Mutating a minibinder against a DUF2147 domain-containing protein

The starting design was a helical minibinder of 87 residues, set against a DUF2147 domain-containing protein from Candidatus Yanofskybacteria.

Target sequence, possibly a single domain of the protein: MKKEYFLKCWVGPGMFPDERSICFKDKDGNDISGFVWAGAVDEENGLVRVDICNETLDVFLVTNGGWELFMSRRVWVPKDAIVIKNKEK

Starting binder sequence: QLLPRSQRPEVRASVTRIYRNGGPNGGMSHEEAVEELLEIIEKYGITVEQLAFLFGFLLKFHPDEPNALSEEEVEEVLREVRERLRQ

Predicted structure:
Amino acid sequence: MKKEYFLKCWVGPGMFPDERSICFKDKDGNDISGFVWAGAVDEENGLVRVDICNETLDVFLVTNGGWELFMSRRVWVPKDAIVIKNKEK
Amino acid sequence: QLLPRSQRPEVRASVTRIYRNGGPNGGMSHEEAVEELLEIIEKYGITVEQLAFLFGFLLKFHPDEPNALSEEEVEEVLREVRERLRQ
């Protein structure tokens, strides 16, 4: 059973056709924004695919290998901002 | 023609630096900002519309930068860039 993790985010157009802009809040409520490959984004549901780098009881440290955020490549987010999907096929 | 993904961070970093430093106390005059934007256009082949998009993004999501261009200043700088491209 393979799990995929998605971060809830606002999605907008990118500077280039193959990317999208995203915005979400970190664990402290700060706005985090940047650009990411369009293929990592589910625009209809406002989700971006992420990897989990670490976790505490209440938060995940998340990243995406291709995203370009203003501050850093890894961000702590509340666990309730993450959607987990099981990939069976 | 699509700018390679490996070059996009350096374009965005260069424009962001102009944004952050182009306000009244930022140390970069509007004429310097215009000249640097023209160099970015020539070097990377991006459009003024792509620059306008990125400034719009910065104004929307990063408005609290202490020495950054205001919306009015961005409009003024981009107007001059467009004028210079017509010459």

All structures and effects on binding described here were inferred by computation, and none was measured.

The binder's third helix lay across target strands bearing Trp10, Ser33 and Phe35. Its N-terminal loop and first helix met the target loop around Phe16, and its Arg8 and Arg12 reached an acidic group of target residues, Asp18, Glu19 and Glu68. Each mutant was made from, and compared with, the best design so far, called the template.

1. The first mutant combined R12L and F57P. In helix 1, Arg12 had formed salt bridges with target Glu19 and Glu68, while Phe57 in helix 3 had covered target Ser21, Ser33, Gly34 and Phe35. The mutant ranked far worse and was dropped. It could not be placed reliably on the target. Leucine cannot pair with a carboxylate and proline tends to break helices, so either mutation, or both, could have been responsible.

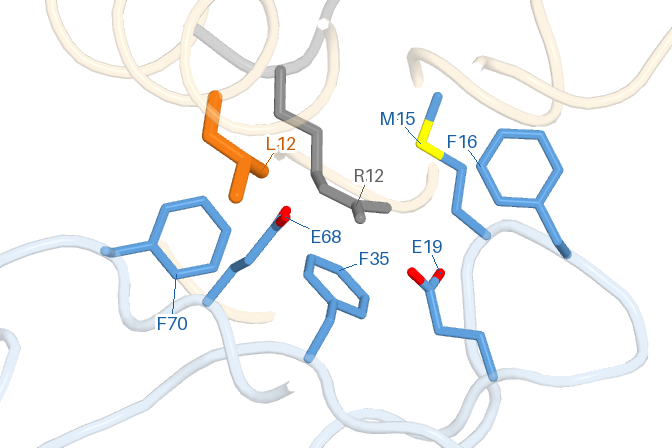
R12L is shown near target Glu19, Phe35 and Glu68, with the old side chain gray, the new one orange and target residues blue. Dashes in these pictures mark polar contacts in a single prediction; the text goes by what most predictions agree on, which may be fewer bonds.

2. F57H and H62N changed the same phenylalanine and a loop histidine that had hydrogen-bonded to target Ser33 and touched Phe70. The pair was predicted to be tolerated, without displacing the template. His57 made its own hydrogen bond to target Ser33 and met Phe35 and Phe70, whereas Asn62 only grazed Ser33. A bond gained at one position may have offset the bond lost at the other.

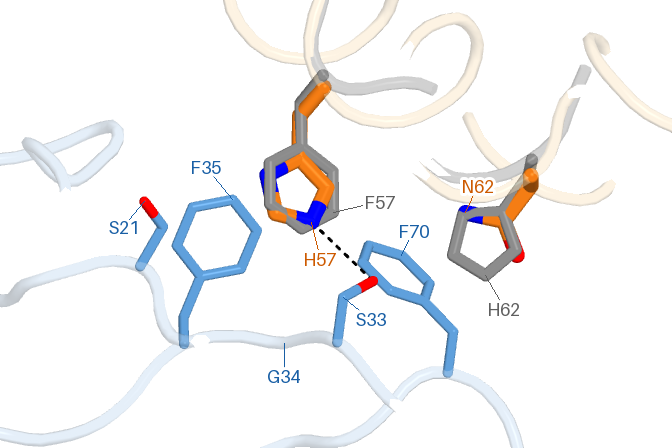
F57H and H62N are shown with target Ser21, Ser33, Phe35 and Phe70.

3. P9A replaced a helix 1 proline resting against target Glu68, and F53I replaced a helix 3 ring spanning target Pro13, Gly14, Met15 and Phe35. This mutant ranked better and became the template. Ala9 had no persistent partner, and Ile53 kept the loop contacts but not Phe35. Elsewhere, binder Arg5 left target Trp37 for a hydrogen bond to the Gly65 backbone, binder Gln50 bonded to the backbone of target Met15, and binder Ile46 reached target Phe16. A more regular first helix or a smaller residue at position 53 may have allowed closer seating, but the two effects were not separated.

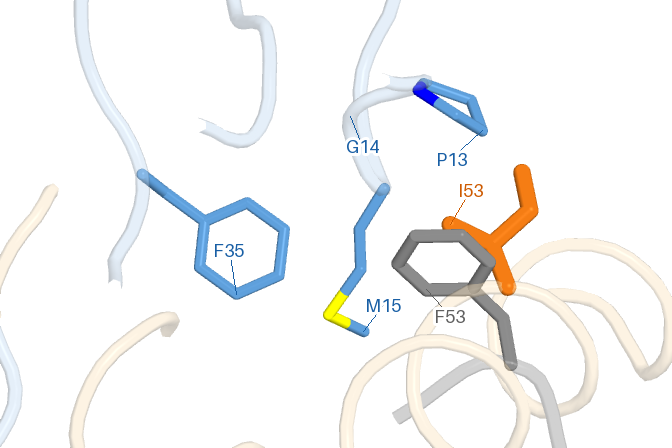
F53I is shown beside target Pro13, Gly14, Met15 and Phe35.

4. L58R put a charged side chain in helix 3, where leucine had leaned on target Phe70. The mutation was predicted to be damaging and was not kept. Arg58 found no lasting partner, and binder Phe57 also lost touch with target Phe70. Farther away, binder Arg5 gave up its backbone hydrogen bond and met target Trp67. In this template, the arginine apparently cost nonpolar contact and offered little in return.

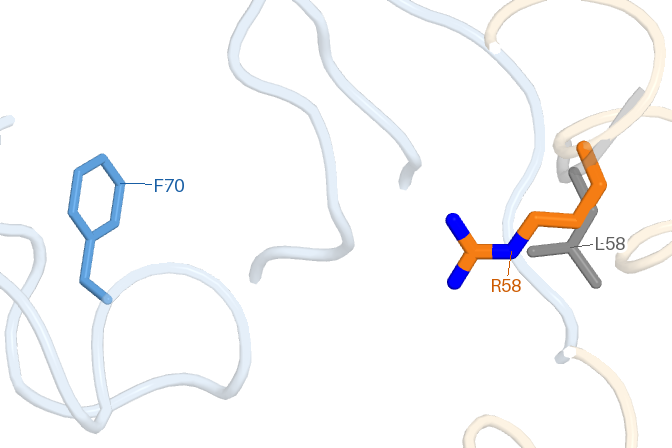
L58R is shown with target Phe70.

5. R12L was next made alone, removing the arginine that lay against target Met15 and Phe35 and paired with Glu19 and Glu68. The mutant ranked far worse, leaving the template in place. No dependable bound arrangement emerged, so this mutation was enough to upset the modelled complex without a proline at position 57. Leucine offers nonpolar surface, but the site probably also required the reach and positive charge of arginine.

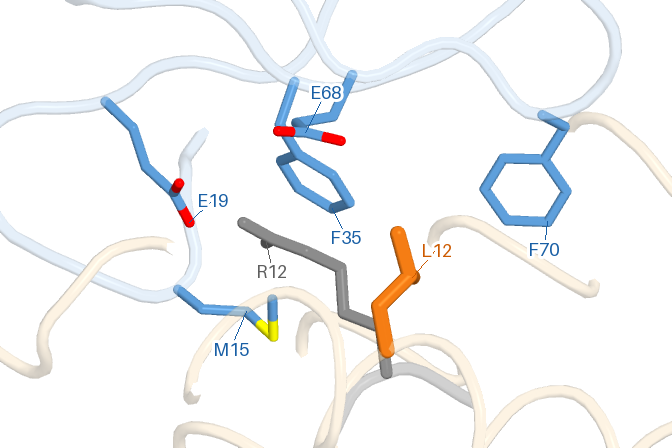
R12L is shown among target Met15, Glu19, Phe35 and Glu68.

6. In the N-terminal loop, L2Q exchanged a leucine touching target Phe16, Pro17 and Asp18 for a polar residue. The ranking hardly moved, and the template was retained. Gln2 held on to target Pro17 alone, which suggests that the other contacts of this leucine contributed little.

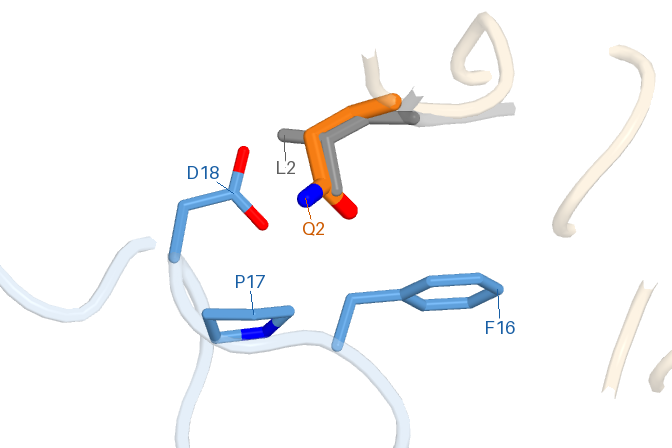
L2Q is shown next to target Phe16, Pro17 and Asp18.

7. F57L removed the ring that had stretched over target Ser21, Ser33, Gly34, Phe35 and Phe70. Predicted to be advantageous, it was carried forward. Leu57 stayed on target Ser21, Ser33 and Phe35 and now met Trp10 in place of Phe70, while binder Phe61 shifted from target Ser33 to Asp31. The position evidently did not need an aromatic ring, and leucine may have fitted the strand surface more closely.

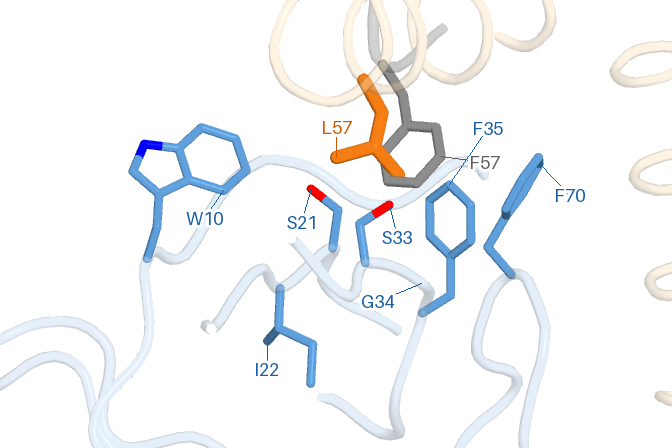
F57L is shown against target Trp10, Ser21, Ser33, Phe35 and Phe70.

8. L54H and L58R made two helix 3 positions polar. Leu54 had contacted target Met15 and Phe35, and Leu58 target Phe70. The double mutant ranked better and took over as the template. His54 kept the leucine's partners, and Arg58 merely brushed target Ser33. In addition, binder Ile53 reached target Phe35 and binder His62 reached target Asp31. Since L58R alone had ranked worse, it is tempting to credit the histidine ring lying against methionine and phenylalanine. However, L54H was never made alone, and the intervening F57L may have changed the cost of leaving target Phe70.

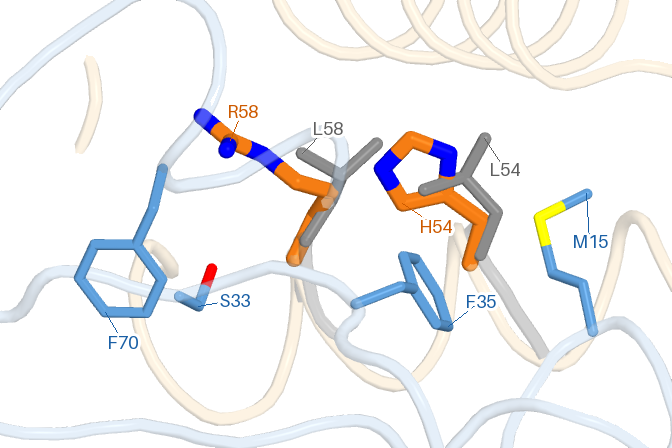
L54H and L58R are shown with target Met15, Ser33, Phe35 and Phe70.

9. Y19W in helix 1 and H30R in helix 2 altered residues that had no regular contact with the target. The combination was predicted to be severely damaging and was discarded. Trp19 made glancing contact with target Phe70, Arg30 stayed out of the interface, and binder Arg58 gained a hydrogen bond to target Ser33. These contacts do not explain the loss, although disturbed packing within the binder is one possibility.

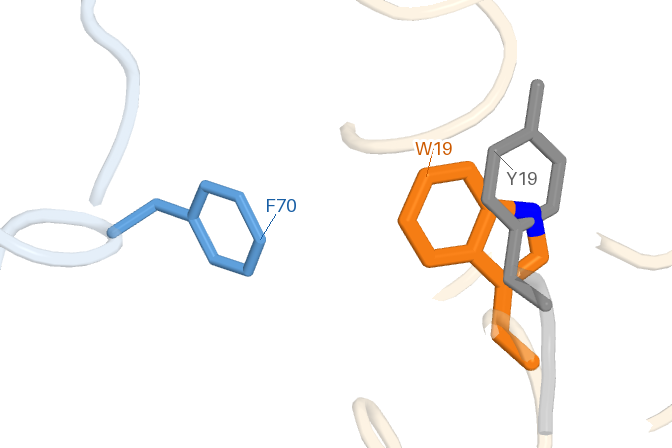
Y19W is shown with target Phe70.

10. Q1N shortened the terminal glutamine, which had just reached target Phe16, and E10K reversed the charge of a helix 1 residue with no stable target partner. The mutant ranked level with the template and was not adopted. Asn1 still skimmed target Phe16 and Lys10 remained unengaged, so the added positive charge was presumably not placed to use the target's acidic residues.

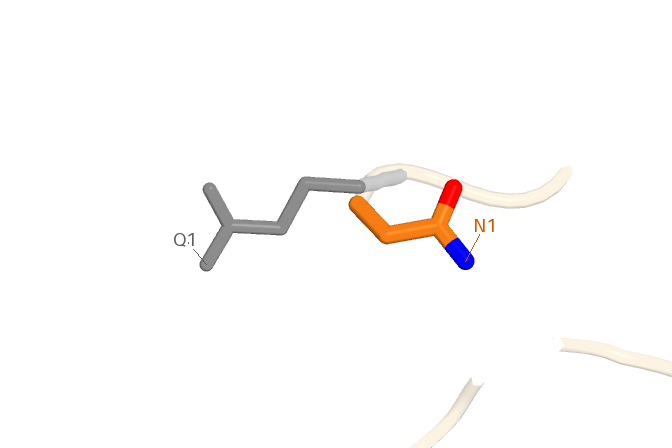
Q1N is shown, with no target residue near enough to be drawn.

11. E42R changed a helix 2 residue outside the interface, and L57V shortened the leucine seated on target Trp10, Ser21, Ser33, Gly34 and Phe35. Together they ranked worse, and neither was kept. Arg42 did not engage the target, Val57 met only target Phe35 and Phe70, and binder Ile46 lost target Phe16. Poorer coverage of the strands was a likely cause, though the charge reversal could have contributed.

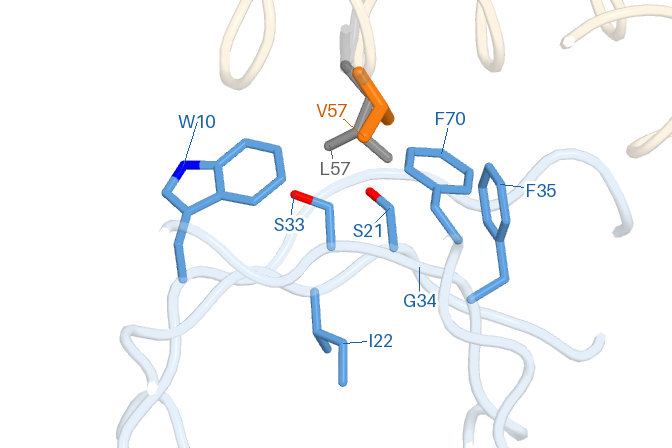
L57V is shown with target Trp10, Ser21, Ser33, Phe35 and Phe70.

12. Q1L made the first residue hydrophobic, where glutamine had lightly touched target Phe16. It was predicted to be tolerated, and the template stood. Leu1 engaged that ring no more than glutamine had, as might be expected of a mobile chain end.

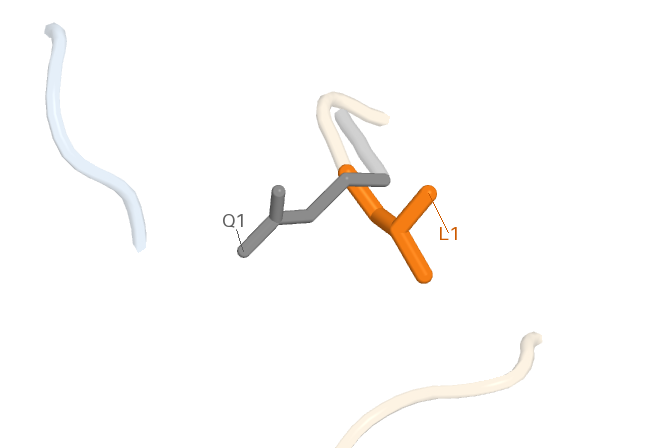
Q1L is shown without target residues, none being close enough to draw.

13. T16Y placed a large ring in helix 1, at a threonine with no sustained target contact in this template. The ranking was essentially unchanged, so threonine stayed. The tyrosine also failed to find a partner, and binder Ile53 lost its contact with target Phe35 at no evident cost. The extra bulk seemed to be accommodated without being used.

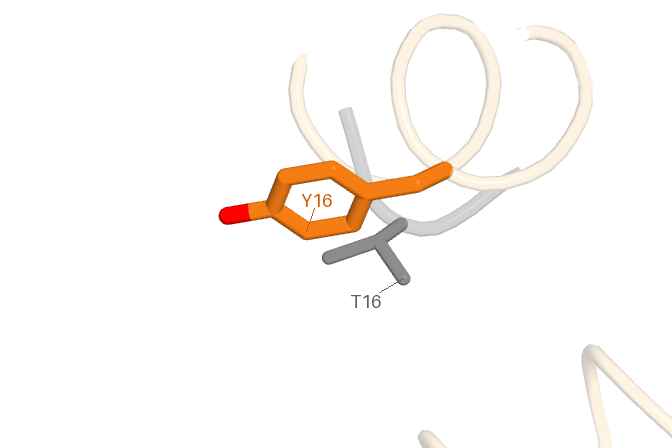
T16Y is shown, with no target residue within drawing distance.

14. L3F enlarged a loop leucine lying on target Phe16, and R12K replaced the arginine that touched target Met15 and Phe35 and bridged Glu19 and Glu68. The pair was predicted to be damaging and was set aside. Lys12 preserved those contacts and added target Phe16, but Phe3 had no settled contact. Binder Leu2 also lost target Pro17, and binder Ile53 lost target Phe35. The loss may reflect a loosened N-terminal loop, or lysine's more limited hydrogen bonding compared with a guanidinium group.

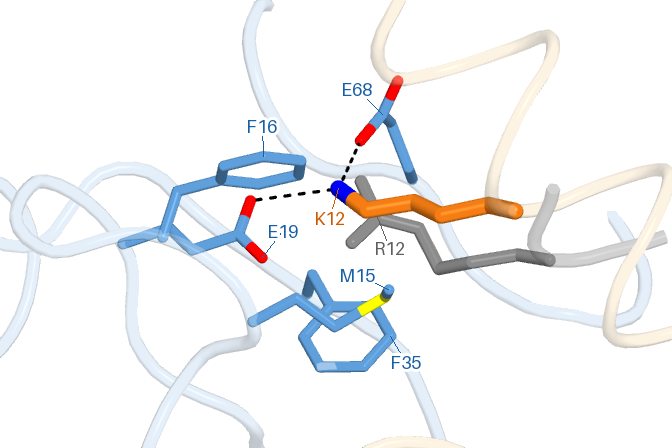
R12K is shown among target Met15, Phe16, Glu19, Phe35 and Glu68.

15. R12Y replaced the same bridging arginine, and H62N replaced the histidine that touched target Asp31 and hydrogen-bonded to Ser33. The mutant ranked far worse and went no further. Tyr12 lay against target Met15, Phe16, Phe35 and Glu68 and hydrogen-bonded to Glu19, but the salt bridges were gone. Asn62 scarcely reached target Ser33, and binder Leu57 and Phe61 lost some strand contacts. Because H62N had been tolerated earlier, the missing charge is the likelier cause, although that earlier mutant had His57 to bond with target Ser33.

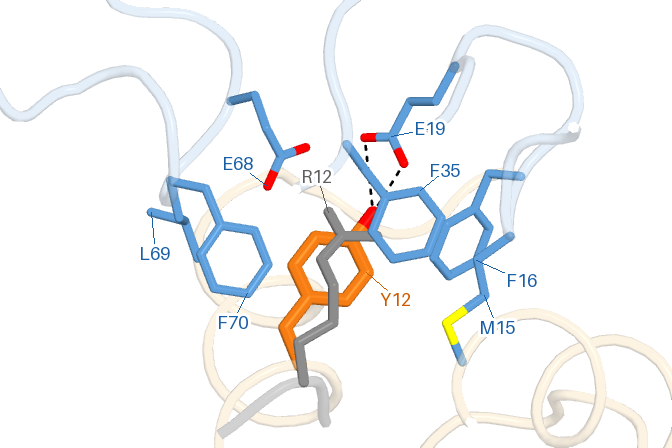
R12Y is shown with target Met15, Phe16, Glu19, Phe35 and Glu68.

16. L57V was made alone, trimming the leucine that covered target Trp10, Ser21, Ser33, Gly34 and Phe35. It ranked worse than the template, and leucine was retained. Val57 made only faint contact with target Ser21, Ser33 and Phe35. Valine was therefore unfavorable even without E42R, probably because it is too short to fill the site and, being branched close to the backbone, less suited to a helix.

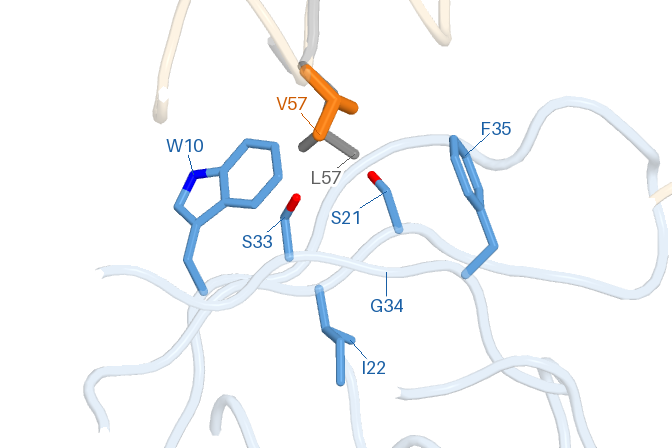
L57V is shown against target Trp10, Ser21, Ser33, Gly34 and Phe35.

The best design was mutant 8, carrying P9A, F53I, L54H, F57L and L58R. It ranked far better than the starting design, and its interface was predicted with confidence.

Final binder sequence: QLLPRSQRAEVRASVTRIYRNGGPNGGMSHEEAVEELLEIIEKYGITVEQLAIHFGLRLKFHPDEPNALSEEEVEEVLREVRERLRQ

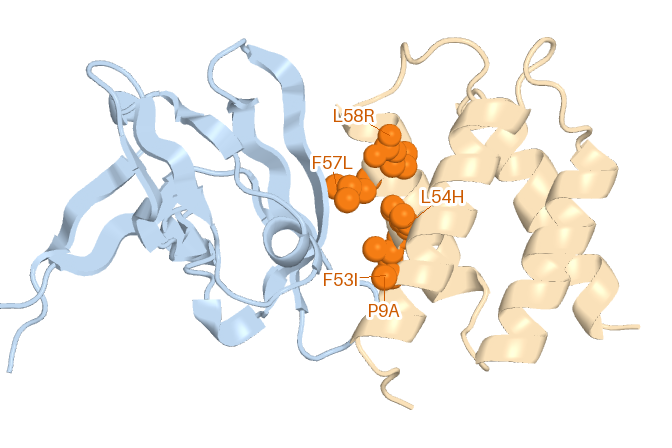
The whole final complex is shown with the target pale blue, the binder pale orange and the side chains that differ from the start as orange spheres.

Against this target, the predictions favor arginine at binder position 12, lying across target Met15 and Phe35 and pairing with Glu19 and Glu68. Binder Arg8 added salt bridges to target Asp18 and Glu19, though it was never varied. On the strands, the predictions favor leucine at position 57, which reached target Trp10 and ranked above both phenylalanine and valine. Binder Ile53 and His54 covered target Met15 and Phe35, but like Ala9 they were only introduced in pairs of mutations. Binder Phe61 and His62 extended the interface to target Asp31, while Leu3 and Ile46 rested on target Phe16.

Positions 1, 2, 10 and 16 of the binder accepted the substitutions tried, without benefit. The predictions argue against an uncharged residue at position 12, valine at 57, and the pairs L3F with R12K and Y19W with H30R. They support arginine at position 58 only in the company of His54 and Leu57.